# Side-chain swaps in a minibinder against a DUF6924 domain-containing protein

The starting design is a 63-residue minibinder that rests its first and third helices against its target, a DUF6924 domain-containing protein.

Target sequence: MRALPAITGRDEFDVLVVRTDYHDDQAWQDVMAALMEPWGDRQYEAHVHVIDNPAWAEATVDEALNAVCADQNLAVVFLADRTTMQAESHALLAVTTLTREECVDDEDYEQLTEFGREFRTVPAGVHDVHANLSIGNLGFEEYAAWAHDDPEGIYRSF

Starting binder: SSLTRRERLEEIREEFARIVERGLAEGDFEKAEAELKKLKDDNGIDDRIFFAVIPHVRLKFEQ

Folding the sequences together gives this model.
Amino acid sequence: MRALPAITGRDEFDVLVVRTDYHDDQAWQDVMAALMEPWGDRQYEAHVHVIDNPAWAEATVDEALNAVCADQNLAVVFLADRTTMQAESHALLAVTTLTREECVDDEDYEQLTEFGREFRTVPAGVHDVHANLSIGNLGFEEYAAWAHDDPEGIYRSF
Amino acid sequence: SSLTRRERLEEIREEFARIVERGLAEGDFEKAEAELKKLKDDNGIDDRIFFAVIPHVRLKFEQ
Repeated sequence: MRALPAITGRDEFDVLVVRTDYHDDQAWQDVMAALMEPWGDRQYEAHVHVIDNPAWAEATVDEALNAVCADQNLAVVFLADRTTMQAESHALLAVTTLTREECVDDEDYEQLTEFGREFRTVPAGVHDVHANLSIGNLGFEEYAAWAHDDPEGIYRSF
Repeated sequence: SSLTRRERLEEIREEFARIVERGLAEGDFEKAEAELKKLKDDNGIDDRIFFAVIPHVRLKFEQ
């Protein structure tokens, strides 16, 4: 597992998005535009901490999780990967930072990861997911279940 | 330290859950929303969090 650059400067309330595909700068700009659009029913401002550094190229989920594991306030990280760049939806990969140590027991962990440790979300969904996981209003497994039920496997957000 | 911040966040999450549960039992979304807003203000929680959370809370009352 390679060592990735430290993530610095994230405000504790910012969404964390990490670019892991560096093949198509125009596609990335389209993803960035979608992430920065006002979102939700009241056109809320987008607040995203973005990692756009080629040192992260082709970072695996495990490499990204290892790089963020010291951040005790981060419940989810969003990867803008090759699929994100190529898909018309620009859906990002949401990855839980939940560890077994944070759970009551192994059964609790398995329930909370029942639908996996990752799911795809439309760009607007990053704000929705981040906020609700941060305050414990919804669990990662609820979002993953909703994405699982979508015909394209994507959480569509409000 | 990071443990202190984690402990405070957990207390906020627990109070959040109690407010929602009480609101559901009483069938009173507007009261729950007002109490959640006070929780947000009292603890310095950013409006970014609050505005994303409330739509999902409202949906729970609509079931």

Helix 3 supplies most of the contacts, lying along the target's Asp128 to Leu138 stretch and reaching its aromatic loop residues Phe13, Trp39, Tyr44 and Phe158. Helix 1 meets the same stretch around Ile135, as well as target Glu12, Gln72 and Asn73.

All structures and outcomes here are computed from models of the interface, not measured. Each mutant alters the baseline, the best binder so far.

## Isoleucine 49 to arginine

Arginine here makes a poorer predicted binder. Ile49, on helix 3, sits against target Phe13 and Ala131, and the mutant cannot be placed reliably. That nonpolar patch probably accommodates a charge badly.

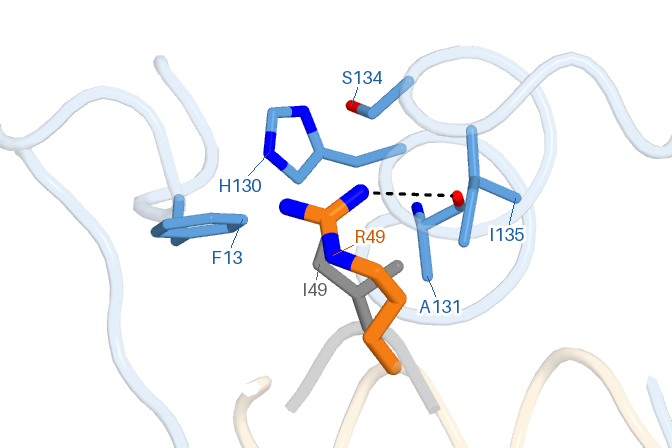
Isoleucine 49 (gray) to arginine (orange), with target residues including Phe13 and Ala131 in blue. These views use one predicted model apiece and draw its polar contacts as dashes; only those that persist from model to model count as bonds in the text.

## Lysine 60 to leucine

Predicted affinity decreases with leucine. From helix 3, Lys60 hydrogen-bonds to both backbone and side chain of target Asn137. Leucine can do neither, which may be why no convincing complex emerges.

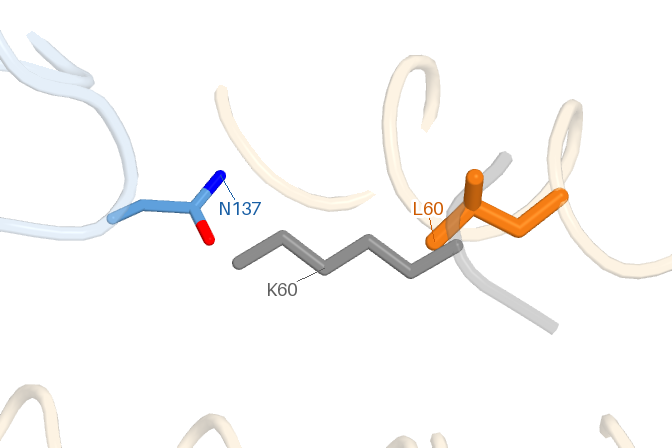
Lysine 60 to leucine, beside target Asn137.

## Arginine 13 to leucine

This swap is predicted to be damaging. Arg13, on helix 1, hydrogen-bonds to the backbone of target Leu133 and Ser134 and leans on Ile135 and Gly136. With leucine the binding mode becomes uncertain, suggesting that the end of this target helix needs a hydrogen-bond donor.

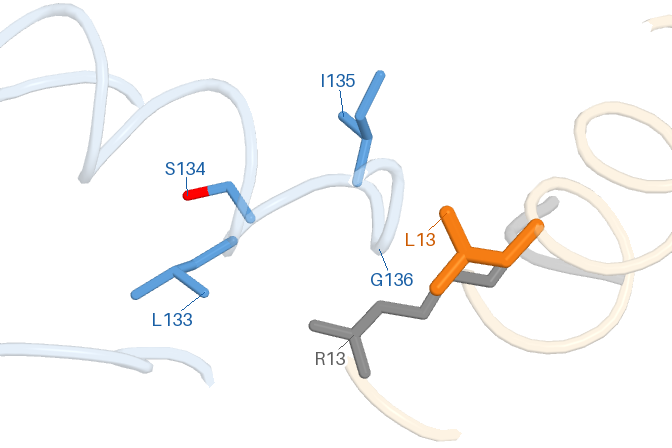
Arginine 13 to leucine, with target Leu133 through Gly136.

## Leucine 59 to phenylalanine and lysine 60 to asparagine

The double mutant is expected to be a weaker binder. On helix 3, Phe59 keeps leucine's contact with target Phe158, but the shorter Asn60 loses the bonds to target Asn137. Binder Arg13 also lets go of target Leu133. The missing bonds are a plausible cause, though neither swap is tested alone.

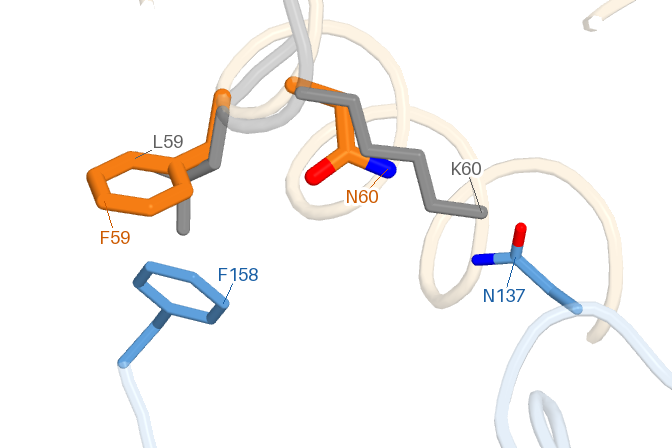
Leucine 59 to phenylalanine and lysine 60 to asparagine, with target Asn137 and Phe158.

## Histidine 56 to asparagine

With asparagine, predicted affinity decreases. His56, on helix 3, hydrogen-bonds to target Asp128 while nestling among Asn132, Leu138, Trp146 and Phe158. The mutant has no dependable placement, perhaps because a small amide cannot supply both reach and packing.

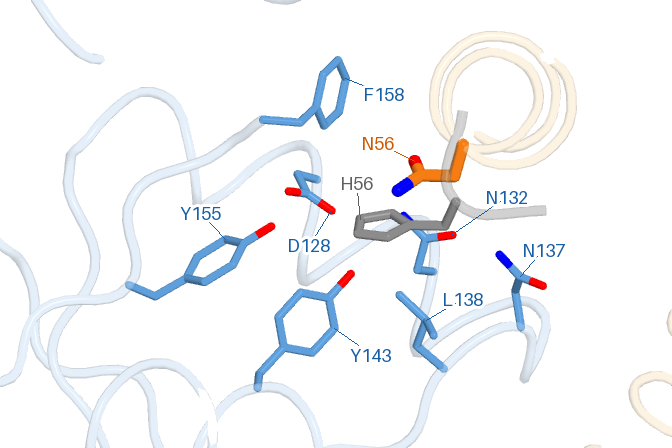
Histidine 56 to asparagine, near target Asp128, Asn132, Leu138 and Phe158.

## Isoleucine 45 to phenylalanine

Phenylalanine is predicted to be tolerated, without displacing the baseline. In the loop before helix 3, Ile45 only grazes target Phe13 and Ile135, whereas the ring settles against both. Binder Arg13 loses its bond to target Leu133, possibly cancelling the gain.

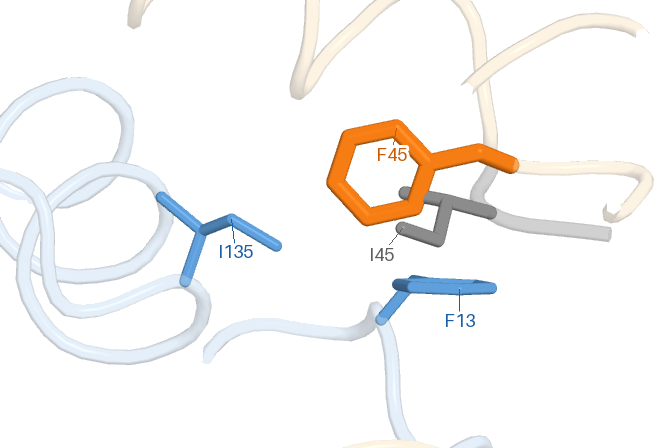
Isoleucine 45 to phenylalanine, with target Phe13 and Ile135.

## Leucine 9 to valine and valine 57 to phenylalanine

Together these give a poorer predicted binder. Leu9 on helix 1 just brushes target Ser134, as Val57 on helix 3 does target Asn137. Such light contacts do not explain why the mutant lacks a trustworthy fit, and either swap could be responsible.

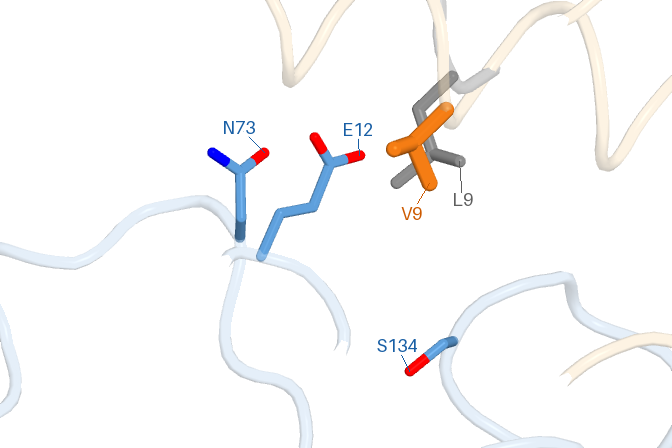
Leucine 9 to valine, with target Glu12, Asn73 and Ser134.

## Phenylalanine 51 to glutamate

Predicted affinity increases sharply, and the glutamate mutant becomes the baseline. Phe51, on helix 3, rests on target Tyr44. Glu51 keeps that contact and adds packing and a salt bridge with target Arg42, while binder Val53 picks up target Ala131. An acid probably suits this spot because of the neighbouring positive charge.

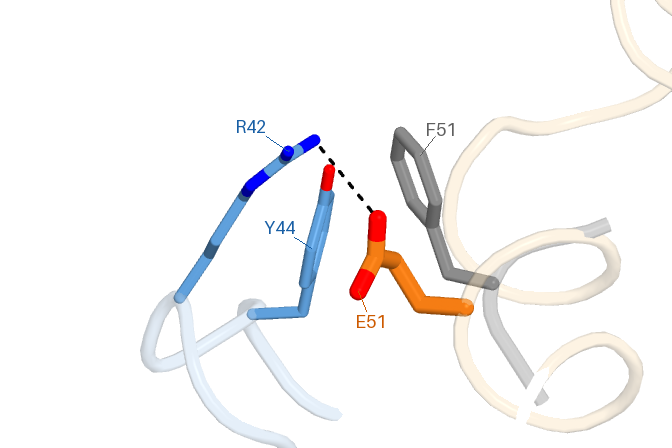
Phenylalanine 51 to glutamate, with target Arg42 and Tyr44.

## Arginine 5 to lysine and aspartate 46 to proline

The pair is predicted to be advantageous, and both swaps are kept. On helix 1, Lys5 gives up arginine's salt bridge to target Glu12. In the loop, Asp46 has no consistent partner in the baseline, while Pro46 meets target Phe13.

Proline may also stiffen the approach to helix 3, but the credit cannot be divided. The gain comes despite binder Glu51 losing its salt bridge and binder Arg48 its hydrogen bond to target His47.

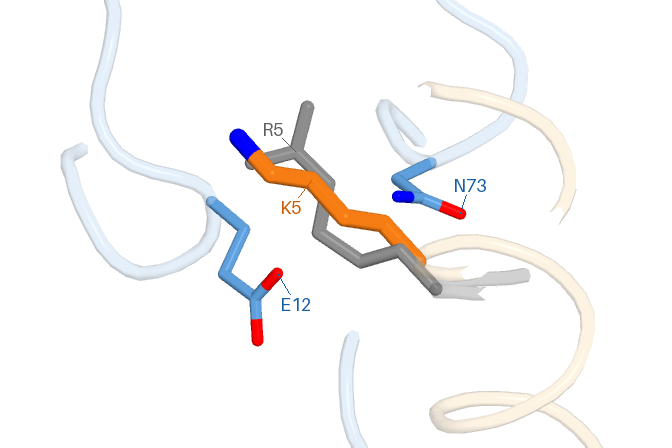
Arginine 5 to lysine, with target Glu12 and Asn73.

## Valine 53 to glutamate

This mutant is expected to be a far weaker binder. Val53, on helix 3, is tucked among target Ala131, Asn132, Ile135 and Asn137. Glutamate leaves the complex poorly defined, probably because it would bury an unpaired charge.

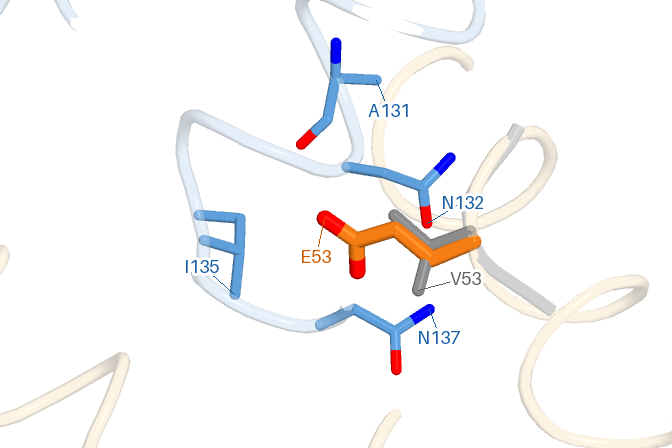
Valine 53 to glutamate, among target Ala131, Asn132, Ile135 and Asn137.

## Arginine 48 to isoleucine

Isoleucine gives a better predicted binder and joins the baseline. Arg48, on helix 3, forms a salt bridge with target Asp14 and touches Trp39, Tyr44 and His47. Ile48 drops the bridge and sits against target Trp39, His47 and His127, rings that may prefer a compact hydrophobic neighbour.

Elsewhere, binder Leu9 reaches target Phe13, binder Pro46 reaches target His47, and binder Arg13 gains a bond to the target's Leu133 backbone.

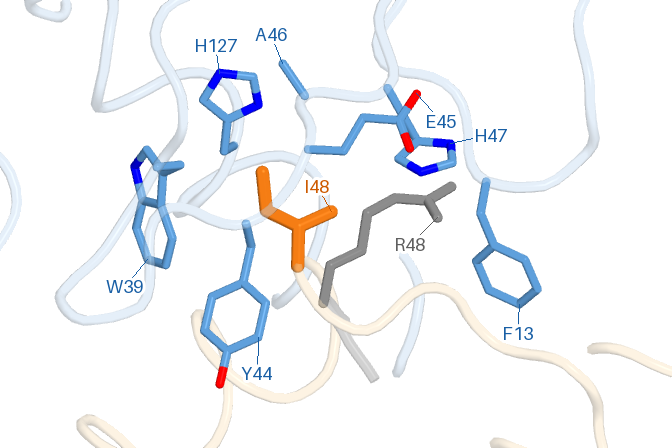
Arginine 48 to isoleucine, near target Trp39, Tyr44, His47 and His127.

## Phenylalanine 16 to tryptophan

Tryptophan is predicted to be damaging. Phe16, on helix 1, covers target Ile135 and Asn137, while Trp16 retains only the first, so the larger ring may fit less well. Binder Arg6 also loses its hydrogen bond to the target's Gln72 backbone.

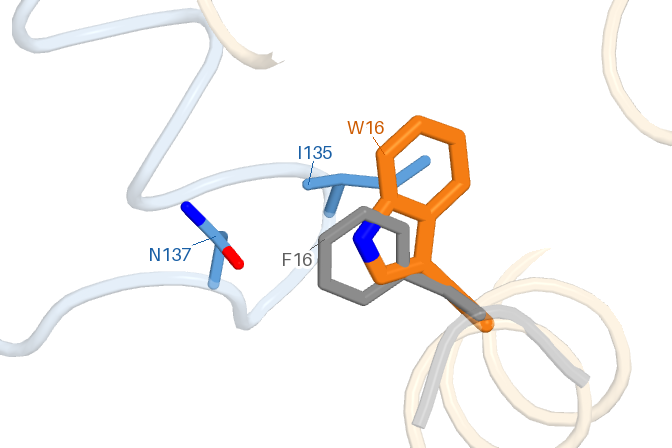
Phenylalanine 16 to tryptophan, with target Ile135 and Asn137.

## Aspartate 47 to asparagine

Predicted affinity is essentially unchanged, and the baseline stands. Acid and amide both lie against target Tyr44 from helix 3, so the charge seems dispensable. Binder Arg6 and Glu51 lose hydrogen bonds to target Gln72 and Tyr44, respectively, at no evident cost.

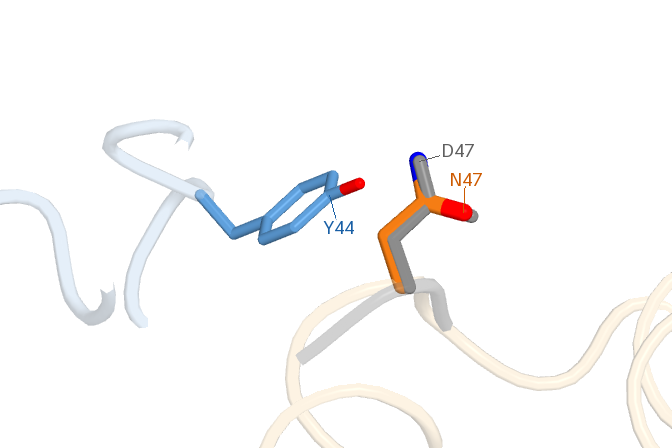
Aspartate 47 to asparagine, beside target Tyr44.

## Phenylalanine 16 to asparagine

The asparagine mutant is a poorer predicted binder. It keeps target Ile135 but loses Asn137, presumably being too small to span both. Binder Glu51 also loses its bond to target Tyr44 and sits near the like charge of target Asp41.

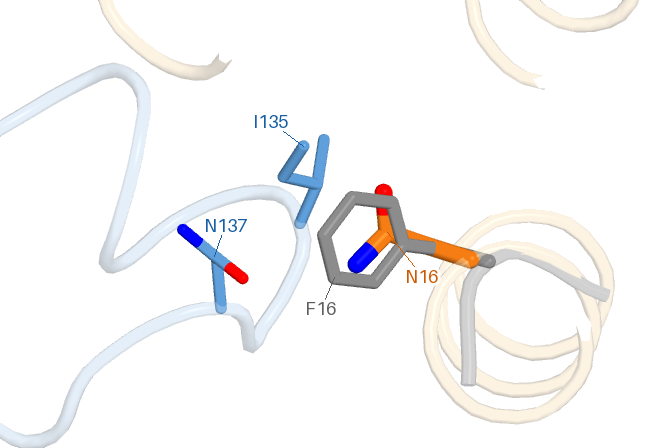
Phenylalanine 16 to asparagine, with target Ile135 and Asn137.

## Histidine 56 to serine

Serine is expected to make a weaker binder. It hydrogen-bonds to target Asn132 and Asn137, but forfeits histidine's bond to target Asp128 and its packing against Asn132, Leu138 and Trp146. Binder Pro55 also leaves target Phe158. New polar contacts apparently cannot replace the ring.

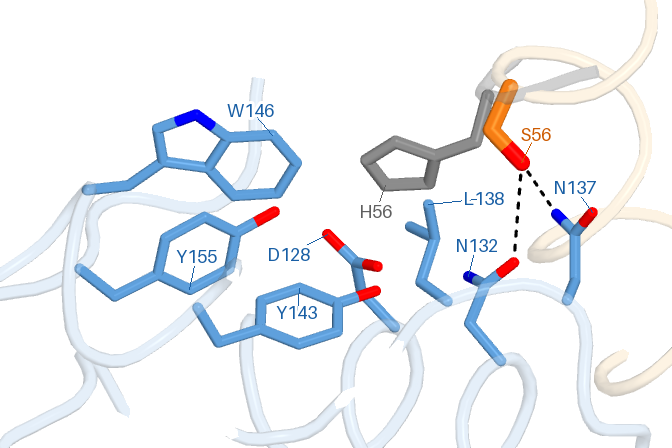
Histidine 56 to serine, near target Asp128, Asn132, Asn137 and Trp146.

## Valine 57 to leucine

Leucine is predicted to be tolerated, and the baseline keeps valine. Either side chain only skims target Asn137, so despite some shuffling of contacts elsewhere, the extra carbon seems to have little to engage.

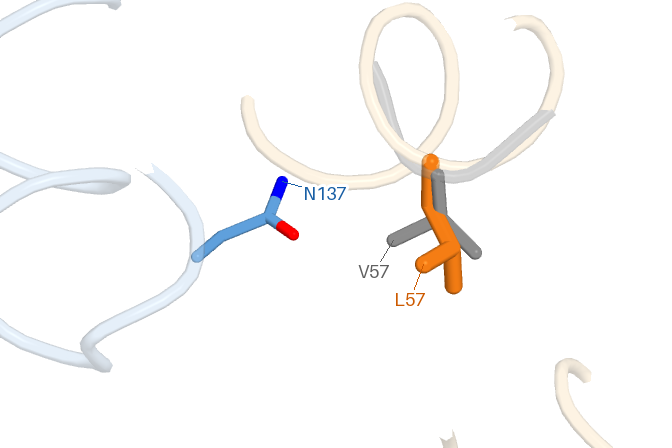
Valine 57 to leucine, beside target Asn137.

## Phenylalanine 16 to isoleucine and aspartate 47 to glutamate

Predicted affinity decreases steeply for this pair. Ile16 holds target Ile135 but loses Asn137, while Glu47 stays on target Tyr44. Binder Arg6 and Arg13 lose bonds to the target backbone at Gln72 and Leu133, and binder Val53 slips off target Asn132. Earlier mutants cast suspicion on position 16, but neither swap is isolated.

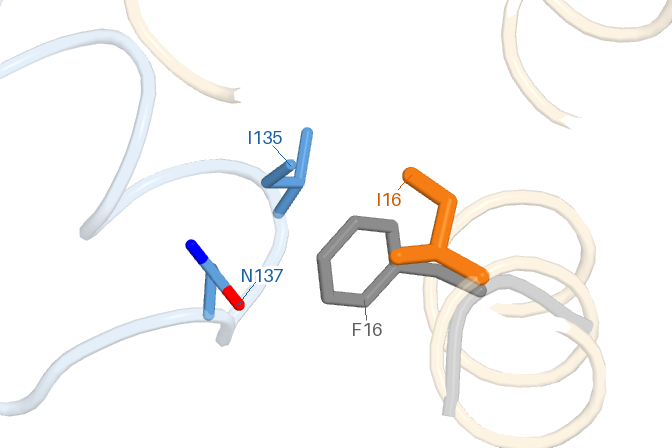
Phenylalanine 16 to isoleucine, with target Ile135 and Asn137.

## Phenylalanine 16 to tyrosine

Tyrosine yields a poorer predicted binder. It preserves both of phenylalanine's contacts and adds a hydrogen bond to target Asn137. However, binder Lys60 loses its bond to that side chain, and binder Arg6 its bond to the target's Gln72 backbone. The hydroxyl may be competing with the lysine.

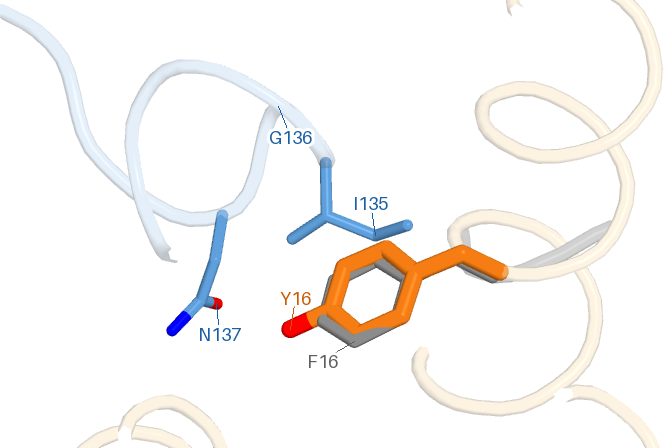
Phenylalanine 16 to tyrosine, with target Ile135, Gly136 and Asn137.

## The final design and what the target wants

The best design carries phenylalanine 51 to glutamate, arginine 5 to lysine, aspartate 46 to proline and arginine 48 to isoleucine. It is a far better predicted binder than the start, with a confidently modelled interface.

Final binder: SSLTKRERLEEIREEFARIVERGLAEGDFEKAEAELKKLKDDNGIPDIIFEAVIPHVRLKFEQ

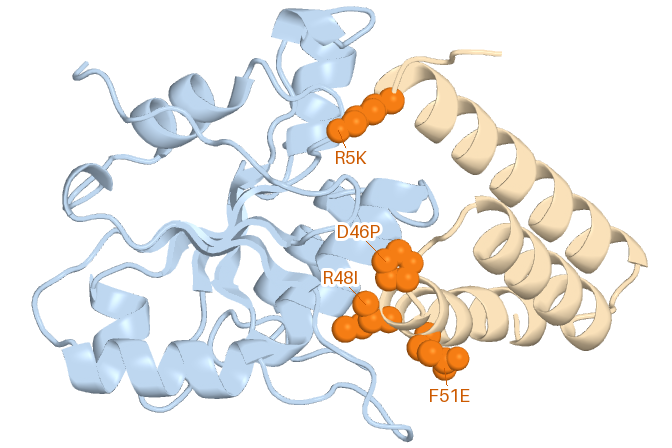
The final complex, with the target pale blue, the binder pale orange and the swapped side chains as orange spheres.

The predictions favor compact hydrophobic side chains at binder positions 48, 49 and 53, facing target Trp39, Phe13, Ala131 and Ile135. Around them they favor specific polar partners: Arg13 for the target backbone at Leu133 and Ser134, His56 for target Asp128, and Lys60 for target Asn137. At binder position 16, phenylalanine outperforms every alternative tried.

Glutamate is preferred to phenylalanine at binder position 51. It ends up touching target Trp39 and hydrogen-bonding to Tyr44, so its value may extend beyond the initial salt bridge. Binder Lys5 and Pro46 are supported only as a pair, while positions 45, 47 and 57 each accept a modest swap without benefit.

The models argue against arginine at binder position 49, glutamate at 53, shrinking His56, or removing the long donors at 13 and 60. An added contact is no guarantee of higher predicted affinity, particularly when it displaces an existing one.